Client: The target is deoxyuridine 5'-triphosphate nucleotidohydrolase from Halomicroarcula.

Target sequence: MFKSGAFVADRLGDVREAQVQPNGVDLTLGAVYEQIEPGRIEQGGKTVGERRELDAEDGVYSLERGGYVVEYADRVVIPEGHVGFLYPRSSLLRNSCMLDTAVWDAGYEGRGEGLLEVHHPIELAEGARIAQLVLAEAAHEGTYEGSYQRENLD

Starting minibinder: MSYEEYKDDLEELGREIAERTSSPVARRYAQQAVNIAEFLFDVFGGAPPSPQSEAFFERLKQEIRDFLRQ

Folding the sequences together gives this model.
């Protein structure tokens, strides 16, 4: 059972009216990263490779074809009893970009990250609305206790 | 429609994408849409979808249809 955009906005707290849509909240671009060292995935652990934050020129990222990690500017809170989905806005899709995301578990709090696949060069402004967060009510046990809890909050 | 019917519709649209386009964006979007639909069916399959759930599924279907029109 998906919730209204007003419900989602109330849980996030500090979002602008323009971000609130009938069925979700648009999230905005905060930062763009490029991974510069290999990561490692093992049976018993993982390491994310080192990355660098890209510079925006006059508030604009000019991105060549490639894979990037984006950080959303908005603090995301997934309340107990809910699951979050994030999907790209059509403007990215129509410009040959895909923004990949996974299901976000209850209890997560942070400025989330996503894989941005750039298949044709694009300019993205800081604060551009690039994705929409929707919340669905779901029964589950436990809360998010993963490695990324409270990521990017400081 | 039911969650199962939405899952089935998105799976068919995903097959159409695979047959009719080489666009990596269209293929990735369709695969994510199918994955989300499978998840929602597993969690909510016996319950009727809310209006918001229906709007969400209809948006996924429409975006894929828009890729197919290109």
């Amino acid at each position: 059972m998906f919730k209204s955009g007003a419900f989602v906005a109330d849980r996030l707290g500090d979002v602008r009216e323009a971000q609130v849509q009938p069925n979700g909240v648009d999230l905005t671009l905060g930062a763009v990263y490029e991974q510069i060292e290999p990561g490692r995935i093992e049976q018993g652990g993982k390491t994310v490779g080192e990355r660098r934050e890209l510079d925006a020129e006059d508030g604009v990222y000019s991105l060549e074809r490639g894979g990037y990690v984006v950080e959303y500017a908005d603090r995301v809170v997934i309340p107990e009893g809910h699951v979050g989905f994030l999907y790209p806005r059509s403007s990215l899709l129509r410009n040959s970009c895909m923004l990949d995301t996974a299901v976000w578990d209850a209890g997560y709090e942070g400025r989330g990250e996503g894989l941005l696949e750039v298949h044709h060069p694009i300019e993205l402004a800081e604060g551009a609305r690039i994705a929409q967060l929707v919340l669905a009510e779901a029964a589950h046990e436990g809360t998010y206790e993963g490695s990324y809890q409270r990521e990017n909050l400081d | 429609m039911s969650y199962e019917e939405y899952k089935d519709d998105l799976e068919e649209l995903g097959r159409e994408i695979a047959e009719r386009t080489s666009s990596p964006v269209a293929r990735r979007y369709a695969q994510q849409a199918v994955n989300i639909a499978e998840f929602l069916f597993d969690v909510f399959g016996g319950a009727p979808p809310s209006p918001q759930s229906e709007a969400f599924f209809e948006r996924l279907k429409q975006e894929i249809r828009d890729f197919l029109r290109q």

Consultant: All the structures and mutation effects here are computed predictions, not measurements.

Client: The first step is Tyr3→Glu + Arg28→Lys. Binder Tyr3 grazes target Met1, and Arg28 forms salt bridges with target Asp100 and Glu117. Should I expect a boost in binding?

Consultant: No, expect a decline, with no reliable pose predicted. Lysine keeps the charge but lacks arginine's broad guanidinium group, so it may bridge those acids less well. The Tyr3 change could equally be responsible. The starting design remains the baseline.

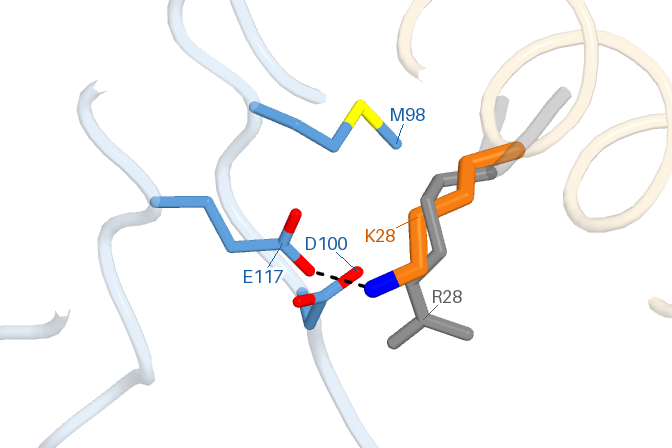
Arg28→Lys beside target Met98, Asp100 and Glu117, with the old side chain gray, the new one orange and target residues blue. Throughout, dashed lines are the polar contacts of just the one model drawn; the discussion ignores those that don't recur across predictions.

Client: Binder Arg59 lies against target Tyr87 and hydrogen-bonds to it. Is Arg59→Glu a predicted gain, a loss or neutral?

Consultant: A loss, and its placement on the target is uncertain. Glutamate is shorter and oppositely charged, and in this setting it may not replace arginine's hold on the ring.

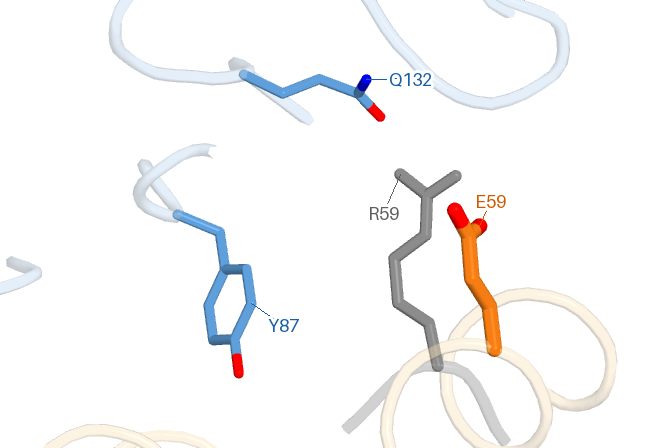
Arg59→Glu with target Tyr87 and Gln132.

Client: Next is Tyr3→Trp + Arg28→Gln + Gln32→Arg. Binder Gln32 rests on target Met98, near the salt bridges of Arg28. Is this bad news for binding?

Consultant: Yes, the prediction is worse, without a dependable pose. Neutral glutamine cannot form salt bridges, and an arginine one turn along may be no substitute. The three mutations can't be separated, though.

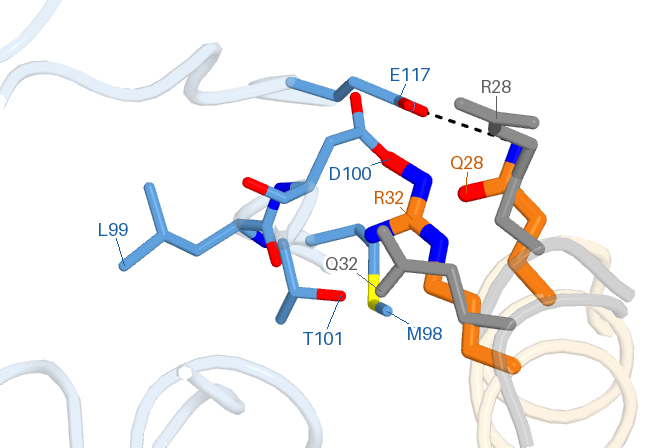
Gln32→Arg and Arg28→Gln with target Met98, Leu99, Asp100, Thr101 and Glu117.

Client: Binder Tyr29, in the second helix, packs against target Pro88, Leu93 and Met98. What would you anticipate from Tyr3→Phe + Tyr29→Asn?

Consultant: A decline in predicted binding, with no convincing complex. Small, polar asparagine seems a poor cover for that hydrophobic patch, although losing the Tyr3 hydroxyl may contribute.

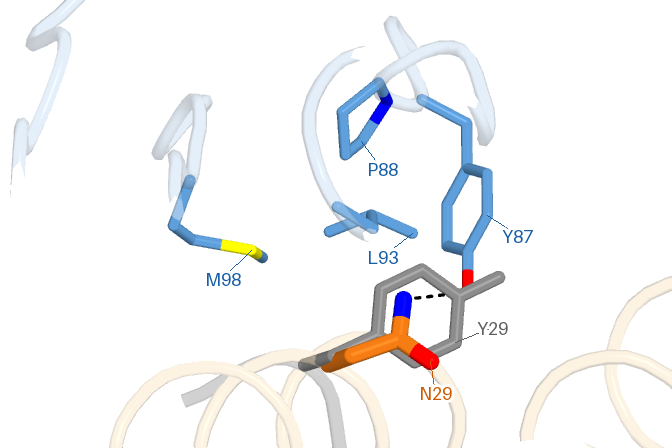
Tyr29→Asn with target Tyr87, Pro88, Leu93 and Met98.

Client: Binder Pro24 touches target His119, Leu40 touches target Phe2 and Phe85, and Glu63 hydrogen-bonds to target Ser90 while leaning on Leu93. Would you keep Pro24→Tyr + Leu40→Phe + Glu63→Val or drop it?

Consultant: Drop it; predicted binding suffers and the pose becomes unclear. Valine cannot make that hydrogen bond, and either new ring might crowd the interface, but no single cause stands out.

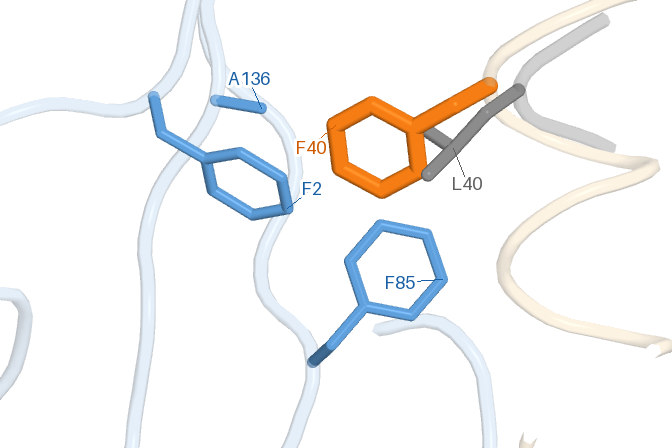
Leu40→Phe with target Phe2, Phe85 and Ala136.

Client: Binder Phe67, late in the third helix, sits on target Leu93. Is it correct that Phe67→Leu outperforms the baseline?

Consultant: No, the two are predicted to be on par. Leucine only brushes Leu93, while binder Glu63 adds packing against target Ser90. The ring seems dispensable, but the baseline stays as it is.

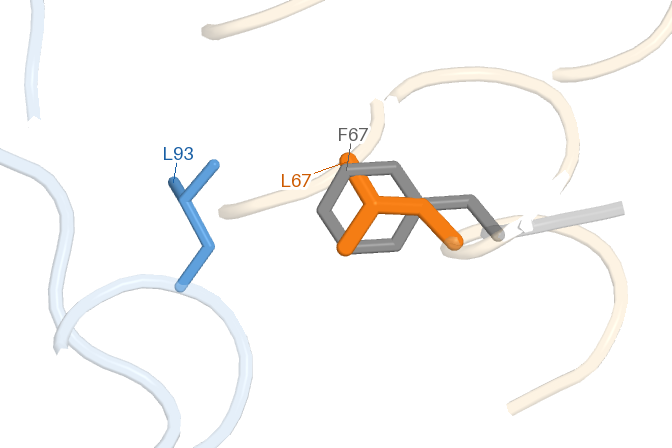
Phe67→Leu with target Leu93.

Client: Binder Phe56 packs against target Phe2, Tyr87 and Val134. Should I expect a boost from Arg28→Lys + Phe56→Ala + Glu63→Lys, which also alters the partners of target Asp100, Glu117 and Ser90?

Consultant: No, expect weaker binding; no trustworthy pose emerges. Alanine removes most of a hydrophobic side chain, position 63 reverses charge, and the salt bridges may weaken. Any of these could matter.

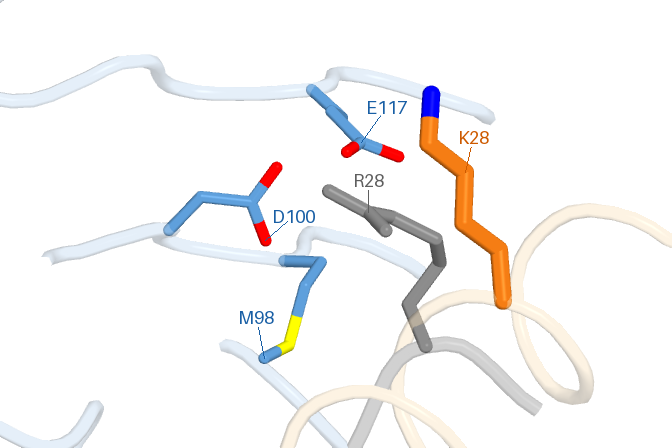
Arg28→Lys, laid onto the earlier design's pose, with target Met98, Asp100 and Glu117.

Client: How would you label Phe56→Val alone, at that same aromatic patch: gain, loss or neutral?

Consultant: Neutral in the prediction, so it isn't adopted. Valine still reaches target Phe2 and Tyr87 but loses Val134, and binder Phe44 picks up target Ala139. A modest hydrophobic side chain apparently suffices here.

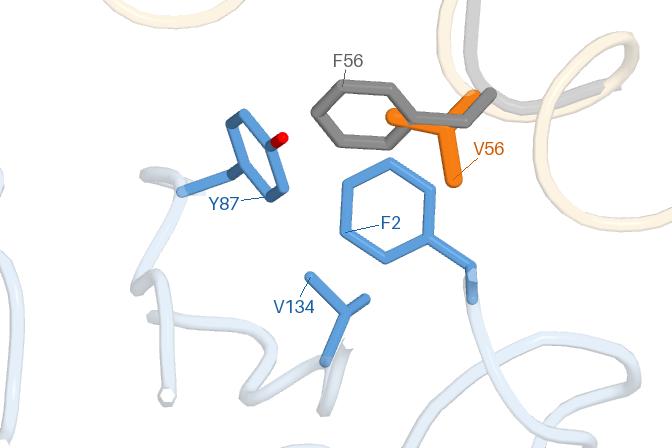
Phe56→Val with target Phe2, Tyr87 and Val134.

Client: Binder Ser50, in the loop before the third helix, touches target Met1. Is Ser50→Gly bad news?

Consultant: Neither good nor bad for predicted binding, and the baseline stands. Glycine hardly meets Met1, while binder Tyr29 gains target Tyr87 and Gln32 gains target Thr101. The serine contact probably contributes little, or those additions offset it.

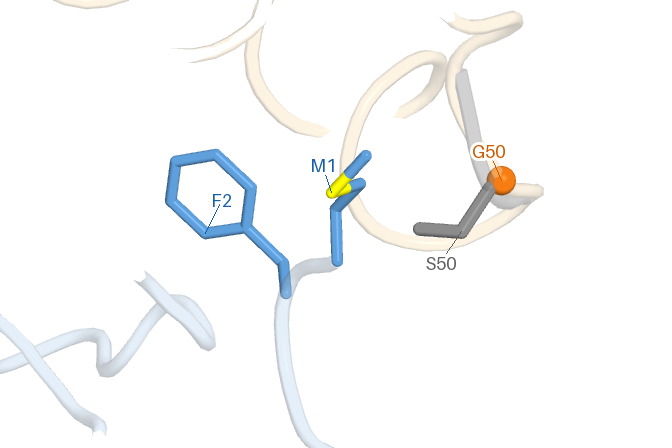
Ser50→Gly with target Met1 and Phe2.

Client: What would you anticipate from Tyr29→Met, replacing the ring that covers target Pro88, Leu93 and Met98?

Consultant: A predicted decline, with no settled pose. This mutation stands alone, so it implicates Tyr29 directly. Methionine is hydrophobic too, which suggests the patch needs something more, perhaps tyrosine's broad, rigid shape.

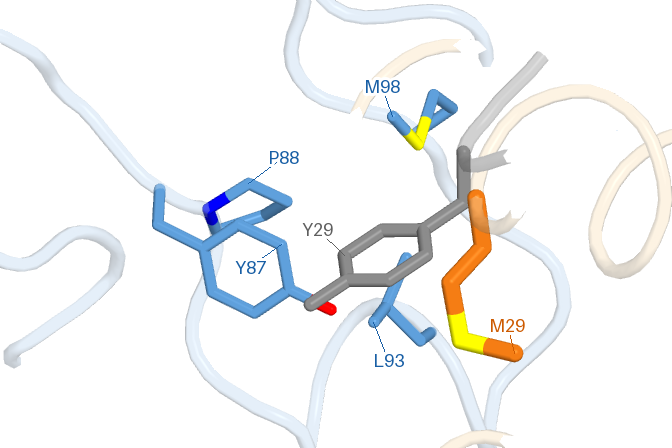
Tyr29→Met with target Tyr87, Pro88, Leu93 and Met98.

Client: Binder Val43 skims target Ala138, while Gln52 and Phe56 both touch target Phe2. Keep or drop Val43→Glu + Gln52→Asp + Phe56→Val?

Consultant: Keep it; predicted binding improves, making this the baseline. Glu43 hydrogen-bonds to the backbone of target Ala139. Asp52 lies against target Lys3 and Ser4 and hydrogen-bonds to Asn23. Binder Val56 touches target Phe2 and Asn23, and Ser53 adds packing on Phe2. Since Phe56→Val alone was neutral, the new polar contacts are the likelier cause, though the mutations may cooperate.

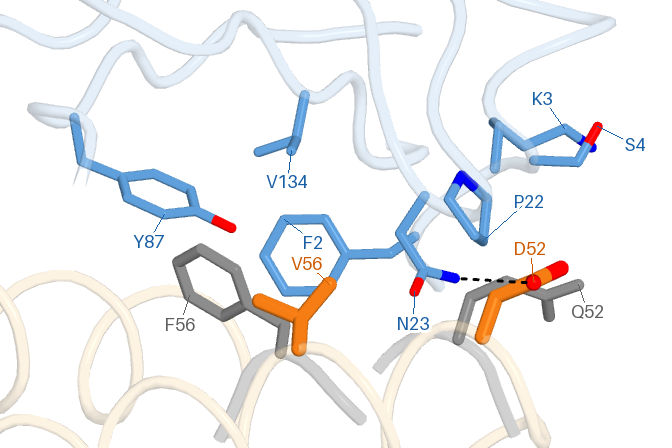
Gln52→Asp and Phe56→Val with target Phe2, Lys3, Ser4, Pro22, Asn23, Tyr87 and Val134.

Client: In this baseline, binder Leu40 packs against target Phe2. Is it correct that Leu40→Met does better?

Consultant: Correct, it is predicted to bind better and is carried forward. Methionine keeps Phe2 and also reaches target Met1 and Ala136. Its longer, unbranched chain probably fits the space between them more fully.

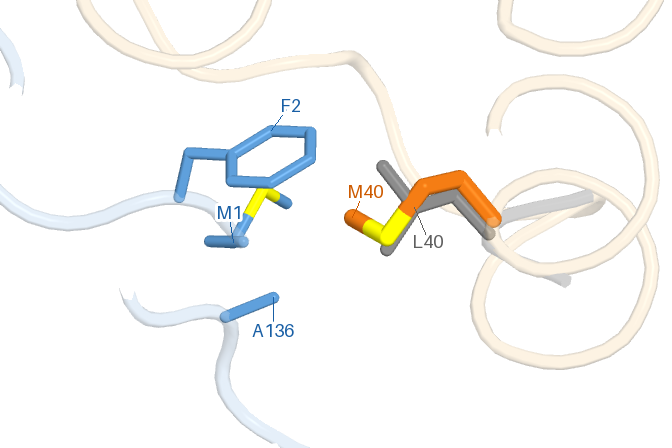
Leu40→Met with target Met1, Phe2 and Ala136.

Client: Binder Gln32 now only brushes target Pro88, Met98, Leu99 and Thr101, and Arg59 hydrogen-bonds to target Gln132. Should I expect a boost from Gln32→Met + Arg59→Glu?

Consultant: Yes, a boost is predicted, and both join the baseline. Met32 packs against target Tyr87 and Thr101, plausibly suiting this largely nonpolar surface better than an amide. Glu59 accepts a hydrogen bond from Tyr87. Arg59→Glu alone hurt the starting design, so either its changed surroundings now suit it or Met32 outweighs its cost.

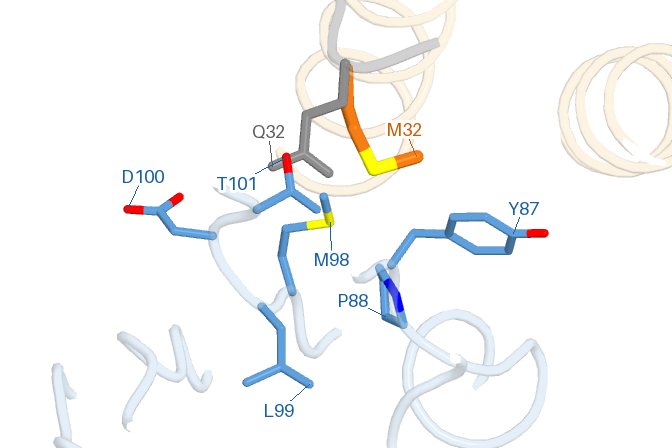
Gln32→Met with target Tyr87, Pro88, Met98, Leu99, Asp100 and Thr101.

Client: Binder Phe44 rests on target Glu137, while Asn35 and Ile64 have no lasting contact with the target. Gain, loss or neutral for Asn35→Gln + Phe44→Tyr + Ile64→Ala?

Consultant: A predicted gain, so all three stay. Tyr44 packs on target Met1 and hydrogen-bonds to the backbones of Met1 and Glu137, and binder Met32 gains target Pro88. Gln35 and Ala64 remain out of steady contact. The added hydroxyl is the obvious candidate, but this step doesn't isolate it.

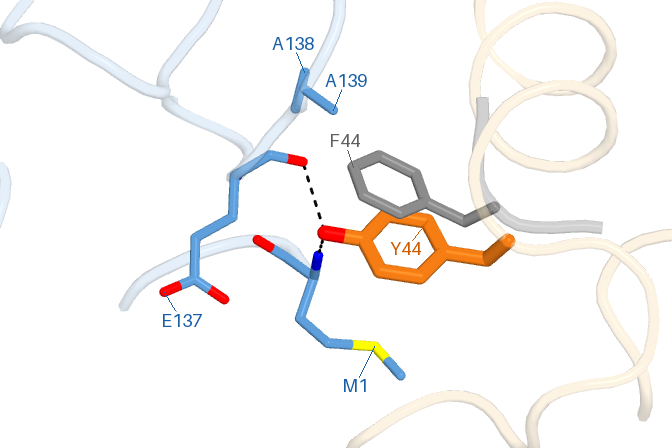
Phe44→Tyr with target Met1, Glu137, Ala138 and Ala139.

Client: Binder Pro49, in the loop, makes glancing contact with target Met1. Is Pro49→Ala bad news?

Consultant: No, it's good news for predicted binding and enters the baseline. Alanine has no steady target contact, so the contacts don't explain it. Removing proline's backbone constraint may let the loop settle differently.

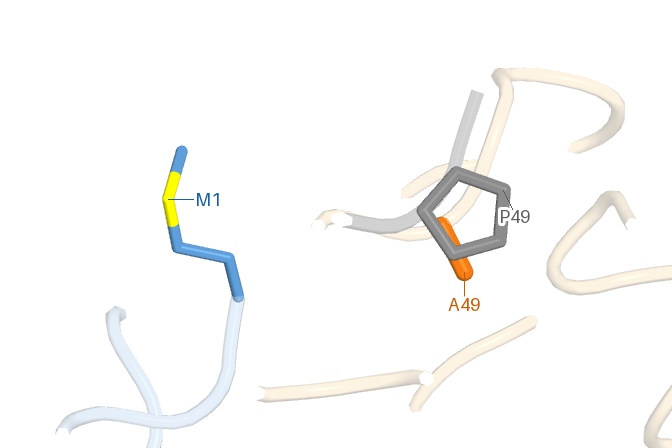
Pro49→Ala with target Met1.

Client: Binder Tyr29 currently covers target Leu93 and Met98, Ile36 sits on target Phe85, and Ser50 touches target Met1. What would you anticipate from Tyr29→Asn + Ile36→Tyr + Ser50→Asn?

Consultant: A large predicted decline, with no credible pose. That fits the earlier losses on replacing Tyr29. A bulky tyrosine at 36 might also clash near Phe85, but its share, like that of Asn50, is unknown.

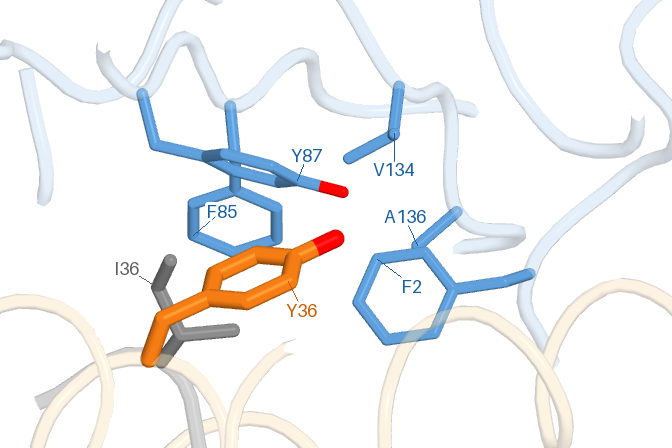
Ile36→Tyr, laid onto the earlier design's pose, with target Phe2, Phe85, Tyr87, Val134 and Ala136.

Client: Keep or drop Tyr3→Glu alone? That tyrosine, in the binder's first helix, still only grazes target Met1.

Consultant: Drop it; predicted binding suffers badly and the pose is no longer reliable. So faint a contact doesn't explain this. Tyr3 may support the binder's own fold, or the added charge may be unwelcome. Every earlier step that replaced Tyr3 also lost, so their other mutations may not deserve the blame.

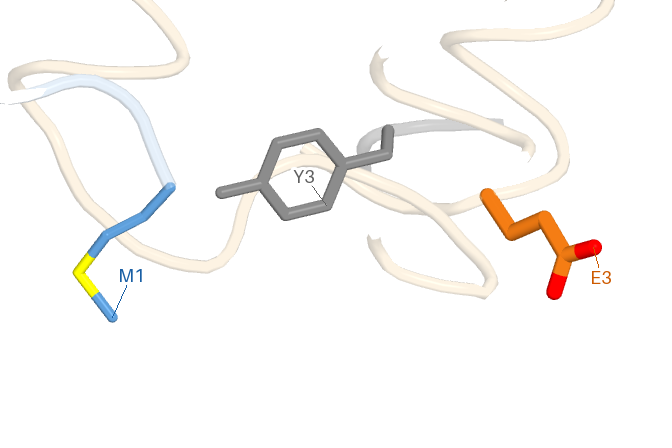
Tyr3→Glu, laid onto the earlier design's pose, with target Met1.

Client: Binder Tyr44 hydrogen-bonds to the backbones of target Met1 and Glu137. Is it correct that Tyr44→Phe outperforms the baseline?

Consultant: No, it is predicted to underperform. Phenylalanine still packs on Met1, but the hydrogen bonds vanish. Only the hydroxyl differs, which supports the idea that it helped when Tyr44 came in. Tyrosine stays.

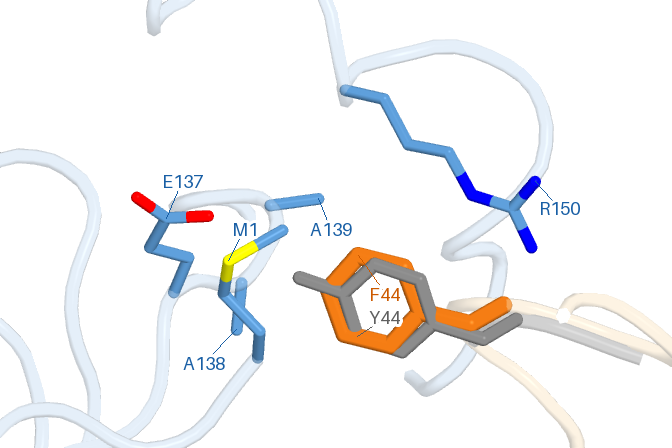
Tyr44→Phe with target Met1, Glu137, Ala138, Ala139 and Arg150.

Client: Binder Phe39 packs against target Val83, Phe85, Arg150 and Leu153. Glu63 touches target Ser90 and Leu93, hydrogen-bonding to the serine. Should I expect a boost from Phe39→Gly + Glu63→Leu?

Consultant: No, expect a steep decline. Gly39 has no steady target contact, and Leu63 keeps only its packing on Ser90. Glycine probably leaves a hydrophobic patch bare and may loosen the helix, but the lost hydrogen bond could also count.

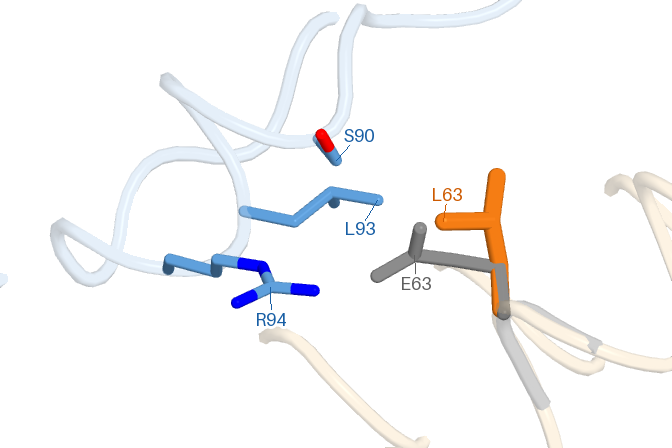
Glu63→Leu with target Ser90, Leu93 and Arg94.

Client: Which design is best overall?

Consultant: The baseline reached with Pro49→Ala. It also carries Gln32→Met + Asn35→Gln + Leu40→Met + Val43→Glu + Phe44→Tyr + Gln52→Asp + Phe56→Val + Arg59→Glu + Ile64→Ala. It is predicted to bind far better than the start, with a confidently modelled interface.

Final sequence: MSYEEYKDDLEELGREIAERTSSPVARRYAQMAVQIAEFMFDEYGGAPASPDSEAVFEELKQEARDFLRQ

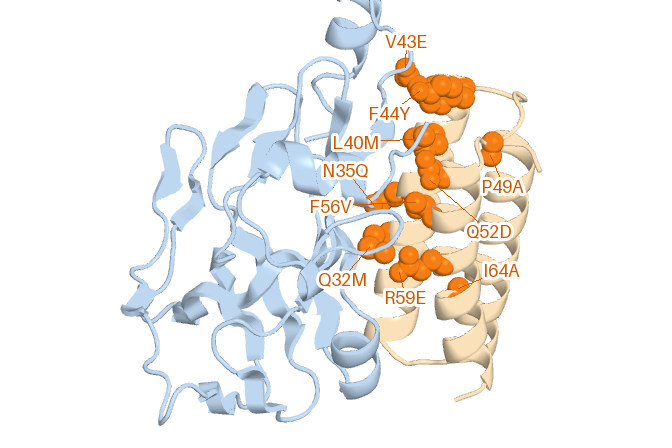
The final complex, with the target pale blue, the binder pale orange and side chains that differ from the start as orange spheres.

Client: What does this target want from a binder?

Consultant: The predictions favor hydrophobic coverage along the binder's second helix. Val25 and the ring of Tyr29 cover target Leu93 and Met98, Ile36 and Phe39 cover target Phe85, and flexible methionines at 32 and 40 reach target Tyr87 and Phe2 respectively. In the third helix, Val56 and Phe57 meet target Phe2, and Leu60 meets target Tyr87.

Around that core, they favor well-placed polar groups. Binder Arg28 pairs with target Asp100 and Glu117, and Asp66 with target Arg94. Binder Glu43 hydrogen-bonds to target Ala139 and His140, Asp52 to Asn23, Glu59 to Tyr87 and Glu63 to Ser90. The best-supported polar group is the Tyr44 hydroxyl, which reaches the target's backbone.

They also favor alanine over proline at binder position 49, and tolerate smaller side chains at 50, 56 and 67. Avoid replacing Tyr29, removing the Tyr44 hydroxyl or putting glutamate at 3, and treat Glu59 as dependent on context. Be wary of changing Arg28, Phe39 or Glu63, although those predicted losses all came alongside other mutations.